The target is a death domain-containing protein from Burkholderiaceae, and the sequence may cover just one domain of it. The site is mostly helical, with hydrophobic side chains set among acidic and basic ones.

Target sequence: MIPHLSERENAVERINSVCMRLFDLWCEHRSVTPLTYLLHCWPLMDSQPASIRRLRETLSELRKTHLETISAEAMQELFELADCADEILFQASVPERGARAIDRQSVRAVSA

The binder is an antibody Fv, which starts as: VH: QVQLQESGPGLVKPSQTLSLTCSFSGFRFSISSMTAGWIRQPSGKGLEWLAYINRDNEKEYNPSLKSRLTISKDTSKNQVSLKITSVTAADTAVYFCARENLGTLNYWGQGTLVTVSS VL: DIQMTQSTSSLSASVGDRVTITCRASQRIDYELAWYQQKPGKAVKLLIYYASFLHSGVPSRFSGSGSGTDYTLTISSLQQEDFATYFCQQSEEYPWTFGQGTKLEIK

Numbering is sequential along each chain. Binder residues are marked VH or VL, and unmarked residues are the target's. Every structure and binding verdict here is a prediction from a modelled interface, not a measurement. Each design is built on the best so far, the incumbent, and compared with it.

## Design 1: VH 28 and VL 53

Q: VH Arg28 forms a salt bridge with Glu80 and rests against the like-charged Arg14. VL Phe53 covers Leu67, Ile70, Ser71, Ala72 and Met75. Is the interaction likely to be reinforced by VH Arg28Phe with VL Phe53Asn?

A: No, it is likely undermined severely. The variant has no reliable placement on the target, and the start remains the incumbent. Losing the salt bridge, the hydrophobic cover or both could be responsible.

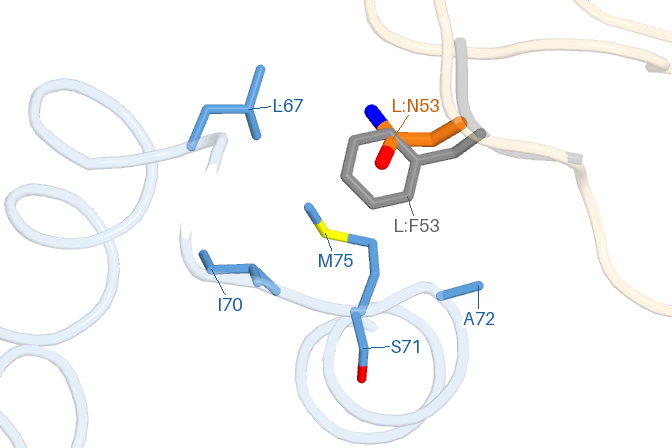
VL Phe53Asn is overlaid on the earlier pose, with the old side chain gray, the new one orange, and target Leu67, Ile70, Ala72 and Met75 blue. In every panel, a dashed line is a polar contact in that particular model; the text counts only contacts that most of the models share.

## Design 2: VH 32 and 104

Q: VH Ser32 touches Phe90, and VH Thr104 touches Phe79. Does combining VH Ser32Ile with VH Thr104Leu damage the interface?

A: No, binding likely holds, and the incumbent stays. In a shifted pose, VH Leu104 still meets Phe79, while VH Ile32 has no lasting partner. The added hydrophobic bulk seems to bring no net benefit, though one swap could mask the other.

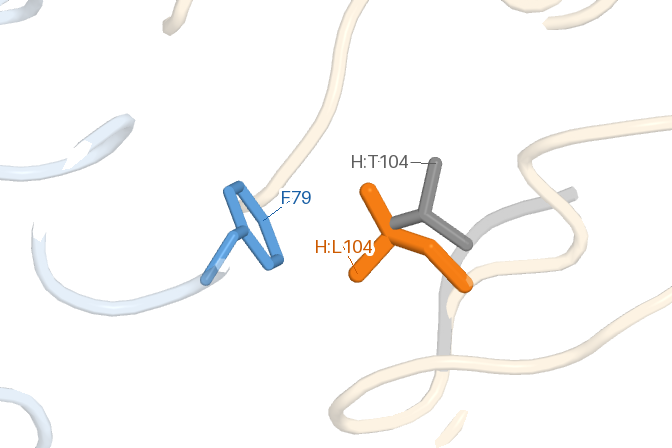
VH Thr104Leu is shown beside target Phe79.

## Design 3: VL 32

Q: VL Glu32, in CDR-L1, makes a salt bridge with Arg104. Does the VL Glu32Trp variant outperform the incumbent at binding?

A: No, it is predicted to underperform by a wide margin and is dropped. No dependable bound arrangement emerges. Tryptophan cannot supply the negative charge that suits an arginine, and its large ring may also be hard to accommodate.

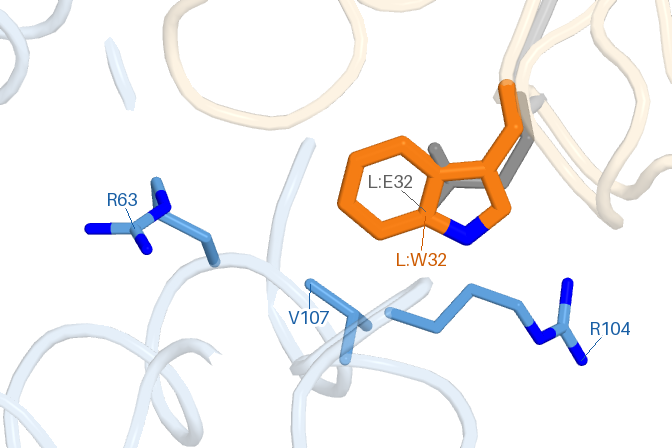
VL Glu32Trp is shown with target Arg63, Arg104 and Val107.

## Design 4: VH 54 and 100

Q: Neither VH Asn54 in CDR-H2 nor VH Glu100 in CDR-H3 consistently touches the target. Are VH Asn54Leu and VH Glu100Gln likely to reinforce the interaction?

A: No, it is likely left as is, and neither is kept. VH Leu54 has no regular partner, and VH Gln100 only grazes Val107. As the pose moves, VH Asn106 reaches Phe79, and VH Asn101 trades its hydrogen bond to Asp83 for simple packing. These changes may cancel out.

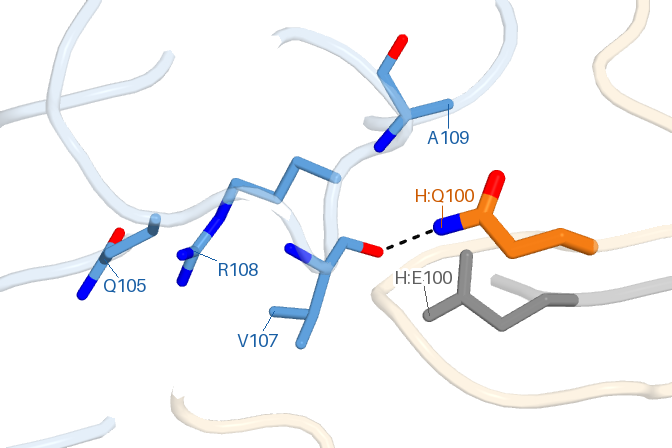
VH Glu100Gln is shown with target Gln105, Val107, Arg108 and Ala109.

## Design 5: VH 102

Q: VH Leu102, in CDR-H3, lies against Phe79 and Ala82. Can you tell whether VH Leu102Glu damages the interface?

A: It likely benefits binding, and this design becomes the incumbent. The binder repositions, and VH Glu102 forms salt bridges with Arg56 and Arg63. A position with hydrophobic neighbours can also be within reach of charges, and pairing with them appears to be worth more here than leucine's packing.

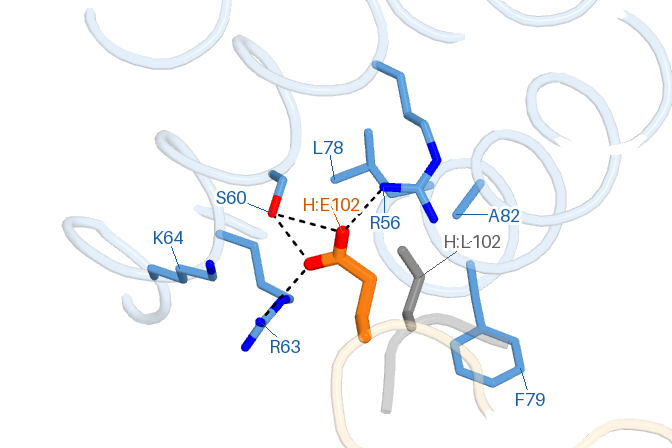
VH Leu102Glu is shown among target Arg56, Ser60, Arg63, Phe79 and Ala82.

## Design 6: VH 55 and 102

Q: VH Arg55 pairs with Asp86 while lying near the like-charged Arg53, and VH Glu102 pairs with Arg56 and Arg63. Does a variant with VH Arg55Phe and VH Glu102Arg outperform the incumbent?

A: No, its predicted binding is far poorer, and both swaps are discarded. The model cannot place it with confidence. One swap removes the partner of Asp86, and the other probably sets a positive charge against the target's arginines, but their effects cannot be separated.

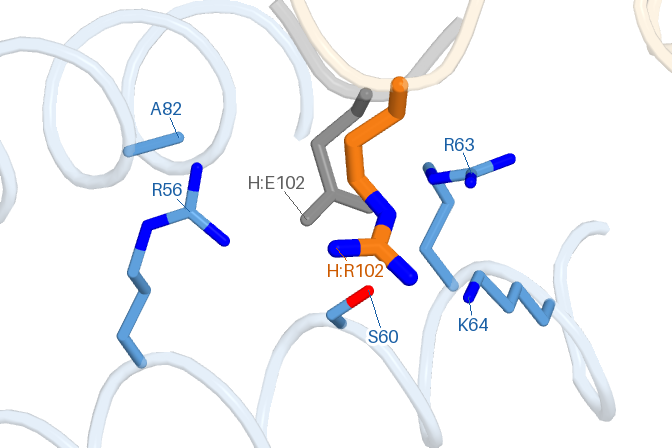
VH Glu102Arg is overlaid on the earlier pose near target Arg56, Ser60, Arg63 and Lys64.

## Design 7: VL 53

Q: VL Phe53, in CDR-L2, now sits on Leu67, Ala72 and Met75. Is the interaction likely to be reinforced by VL Phe53Tyr?

A: No, it is likely much the same, so phenylalanine stays. In an adjusted pose, tyrosine retains that packing and hydrogen-bonds to the backbone of Leu67 and Ile70, while VH Glu102 gains packing against Arg56. The new hydrogen bonds may only repay the cost of taking those polar groups out of water.

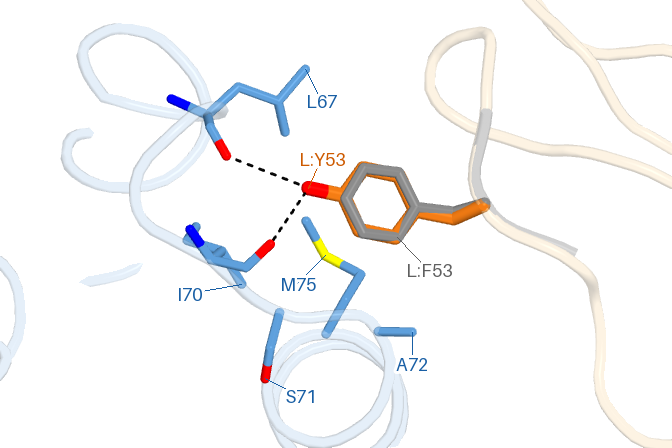
VL Phe53Tyr is shown with target Leu67, Ile70, Ala72 and Met75.

## Design 8: VH 104

Q: VH Thr104, in CDR-H3, only brushes Phe79 in the incumbent. Does VH Thr104Ile damage the interface?

A: No, it likely benefits binding greatly, and the swap is carried forward. The pose changes, yet VH Ile104 makes no persistent contact with the target, so its contacts do not explain the gain. An effect on the loop's shape is one possibility.

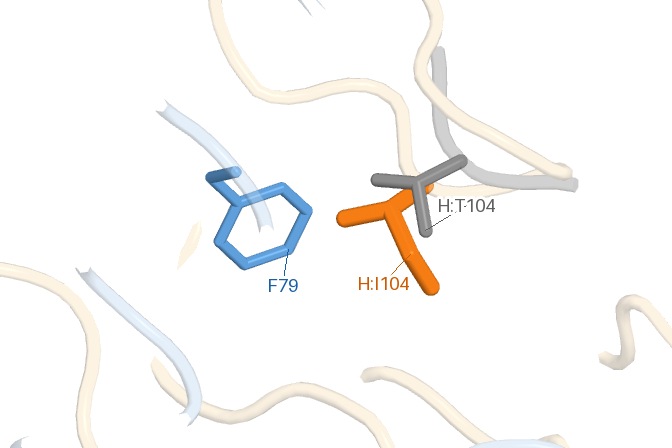
VH Thr104Ile is shown with target Phe79.

## Design 9: VH 29 and 55

Q: VH Phe29, in CDR-H1, contacts Asp83, Cys84 and Glu87. VH Arg55 forms a salt bridge with Asp86 and lies along Leu89 and Phe90, close to Arg53 and Arg56. Does VH Phe29Tyr with VH Arg55Pro outperform the incumbent?

A: No, the pair is expected to underperform and is set aside. VH Tyr29 loses Cys84, and VH Pro55 keeps only Phe90. In the altered pose, VH Ser32 also leaves Phe90, and VH Ser33 loses its hydrogen bond and packing with Glu87. The missing salt bridge plausibly matters, though either swap could loosen this region.

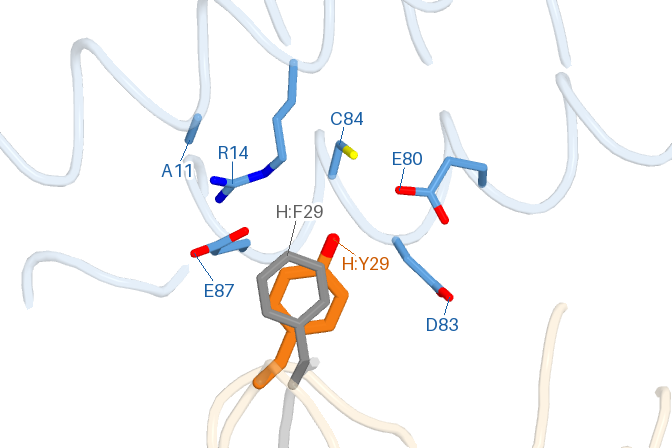
VH Phe29Tyr is shown with target Asp83, Cys84, Glu87 and their neighbours.

## Design 10: VL 31

Q: VL Tyr31, in CDR-L1, leans on Leu67. Is VL Tyr31Gln likely to reinforce the interaction?

A: No, it likely leaves binding as is, and the incumbent stands. Glutamine also reaches Leu67, which suggests that this contact does not need an aromatic ring.

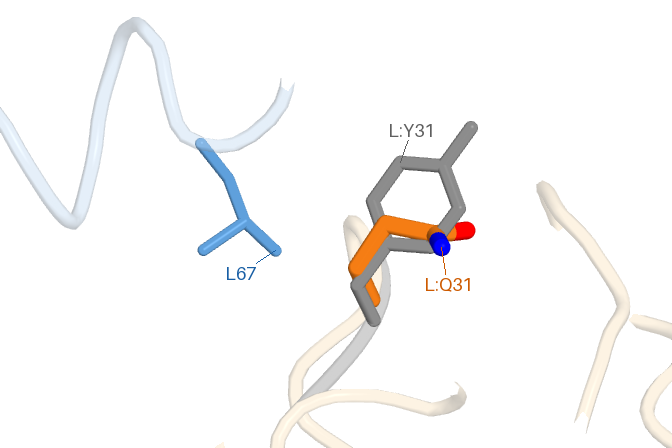
VL Tyr31Gln is shown beside target Leu67.

## Design 11: VL 53

Q: The ring of VL Phe53 spans Leu67, Ala72 and Met75. Would VL Phe53Ile damage the interface?

A: Yes, binding likely suffers, and the swap is not kept. The pose shifts, and isoleucine holds Ala72 and Met75 but misses Leu67. Since tyrosine is tolerated here, the patch seems to need the reach of a ring as well as hydrophobicity.

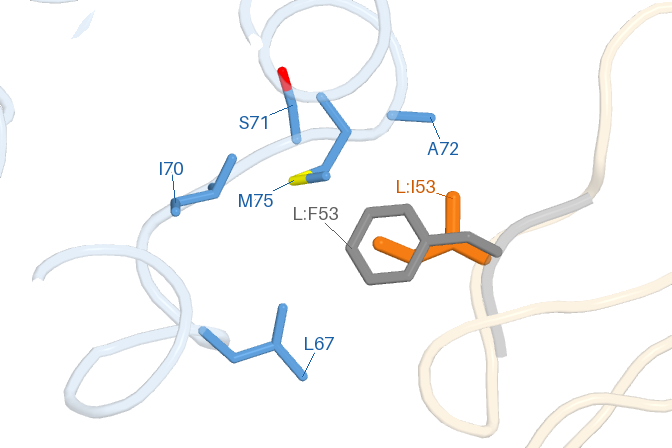
VL Phe53Ile is shown with target Leu67, Ile70, Ala72 and Met75.

## Design 12: VH 99

Q: VH Arg99, at the start of CDR-H3, forms a salt bridge with Asp83. Does the VH Arg99Pro variant outperform the incumbent?

A: No, it underperforms in the prediction, so arginine stays. Proline has no stable target contact, and although VH Ile104 now meets Phe79, that apparently fails to make up for the lost charge pair. Proline may also constrain the loop's backbone.

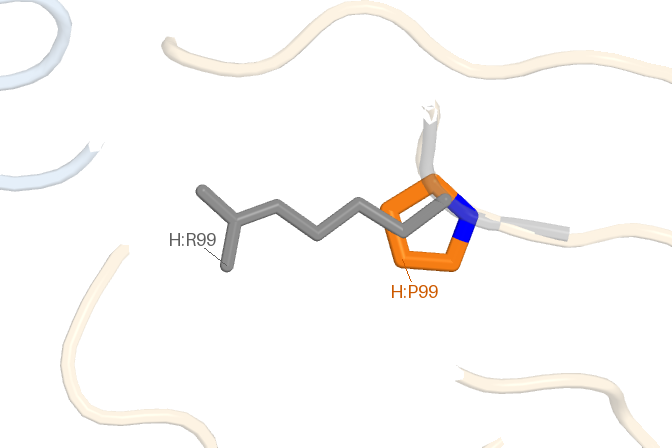
VH Arg99Pro is shown with the old binder overlaid on the new pose and no target residue near enough to draw.

## Design 13: VH 103 and 104

Q: VH Gly103 and VH Ile104, neighbours in CDR-H3, have no lasting hold on the target. Is the interaction likely to be reinforced by VH Gly103Lys with VH Ile104Val?

A: Yes, it is likely reinforced, and both swaps enter the incumbent. VH Val104 rests on Phe79, while VH Lys103 just skims Arg63. Nearby, VH Asn101 gains hydrogen bonds to Asp83 and the Phe79 backbone, and VH Glu102 gains contact with Phe79. The whole loop may be better seated, though neither swap can take the credit alone.

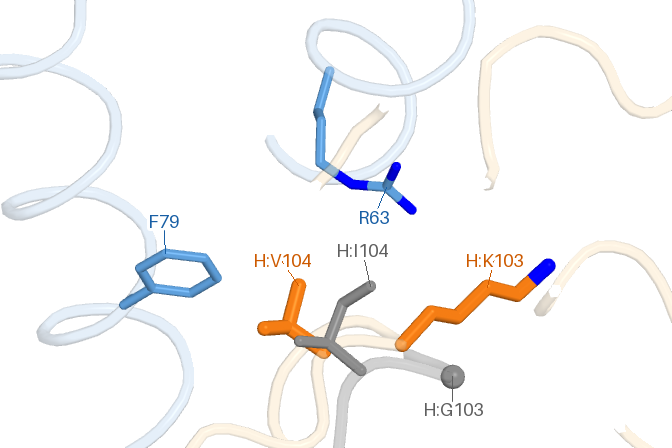
VH Gly103Lys and VH Ile104Val are shown with target Arg63 and Phe79.

## Design 14: VH 33 and VL 50

Q: VH Ser33 hydrogen-bonds to Glu87 and touches Phe90. VL Tyr50 hydrogen-bonds to Arg63 and packs against it, Leu67, Met75 and Phe79. Do VH Ser33Thr and VL Tyr50Leu together damage the interface?

A: Yes, binding likely suffers badly, and the incumbent stays. VH Thr33 preserves serine's contacts, but VL Leu50 loses the Arg63 hydrogen bond and the Phe79 contact. VL Tyr49 also loses a hydrogen bond to Gln76, while VH Glu102 picks up Ala82. This points toward the missing tyrosine, although neither swap is tested alone.

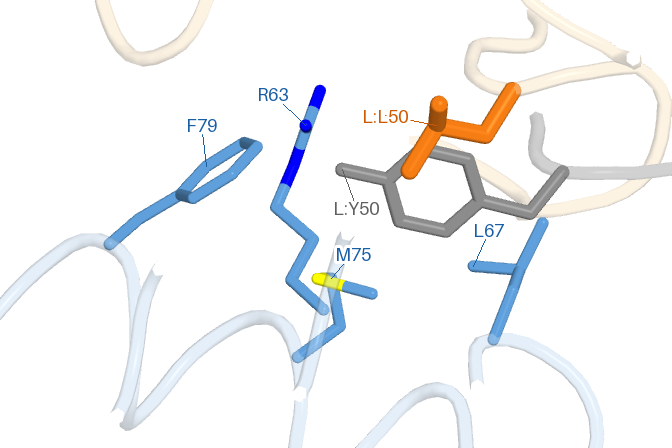
VL Tyr50Leu is shown with target Arg63, Leu67, Met75 and Phe79.

## Design 15: VH 101

Q: VH Asn101, in CDR-H3, lies against Phe79 and hydrogen-bonds to its backbone and to Asp83. Does the VH Asn101Phe variant outperform the incumbent?

A: No, its computed binding falls far short, and it is dropped. The ring touches Phe79, Ala82 and Asp83 but cannot replace those hydrogen bonds. VH Ser33 also parts from Glu87, and VH Arg55 from Leu89. The larger side chain probably covers polar groups without satisfying them and disturbs neighbouring loops.

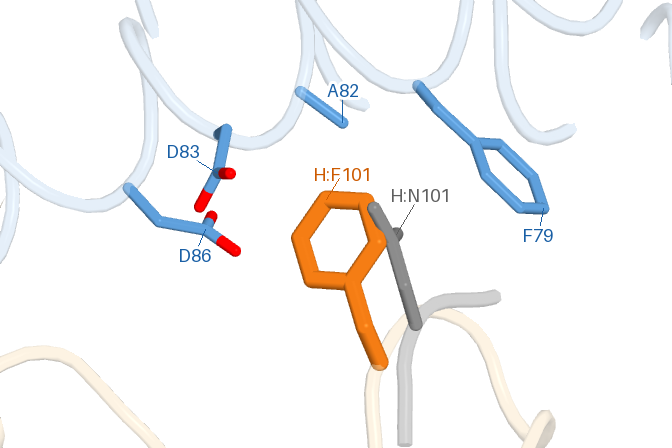
VH Asn101Phe is shown with target Phe79, Ala82, Asp83 and Asp86.

## Design 16: VH 101 and VL 31

Q: VH Asn101 hydrogen-bonds to Asp83 and the Phe79 backbone, and VL Tyr31 touches Leu67. Is the interaction likely to be reinforced by VH Asn101Phe with VL Tyr31His?

A: No, it is likely undermined sharply, and neither swap is kept. VL His31 still meets Leu67, while VH Phe101 again packs without hydrogen bonding. Packing is also lost between VH Arg28 and Arg14, VH Ser33 and Glu87, and VH Arg55 and Leu89. Since VH Asn101Phe alone brings a large predicted loss, it is the probable cause.

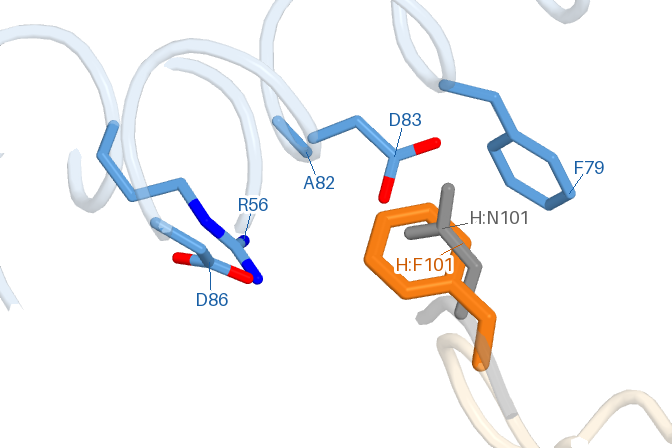
VH Asn101Phe is shown with target Arg56, Phe79, Ala82, Asp83 and Asp86.

## What the target favors

The best overall is design 13, predicted to bind far better than the start. It differs from the start by VH Leu102Glu, VH Gly103Lys and VH Thr104Val, all in CDR-H3.

Final sequence: VH: QVQLQESGPGLVKPSQTLSLTCSFSGFRFSISSMTAGWIRQPSGKGLEWLAYINRDNEKEYNPSLKSRLTISKDTSKNQVSLKITSVTAADTAVYFCARENEKVLNYWGQGTLVTVSS VL: DIQMTQSTSSLSASVGDRVTITCRASQRIDYELAWYQQKPGKAVKLLIYYASFLHSGVPSRFSGSGSGTDYTLTISSLQQEDFATYFCQQSEEYPWTFGQGTKLEIK

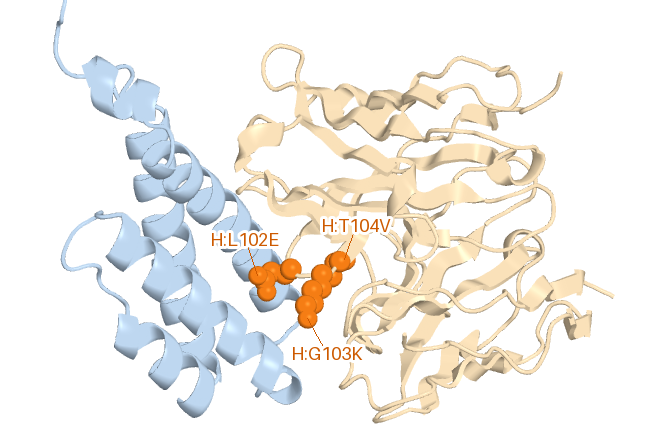
The whole final complex shows the target in pale blue and the binder in pale orange, with side chains that differ from the start as orange spheres.

The predictions favor a CDR-H3 that matches the polar groups around Phe79: arginine at VH 99 for Asp83, a compact hydrogen-bonding asparagine at VH 101, and glutamate at VH 102 for Arg56 and Arg63. At VH 104 they favor a beta-branched hydrophobic residue, either isoleucine or, together with VH Lys103, valine.

On VL, they favor an aromatic ring at VL 53 over Leu67, Ala72 and Met75, and glutamate over tryptophan at VL 32, which pairs with Arg63 in the final model. VL 31 is more permissive. Paired swaps give less certain support for keeping VL Tyr50, VH Arg28, VH Phe29 and VH Arg55.

The models argue against giving up salt bridges for hydrophobic bulk or proline, pointing a positive charge from VH 102 at the target's arginines, shrinking the CDR-L2 rings, and replacing VH Asn101 with a large nonpolar side chain.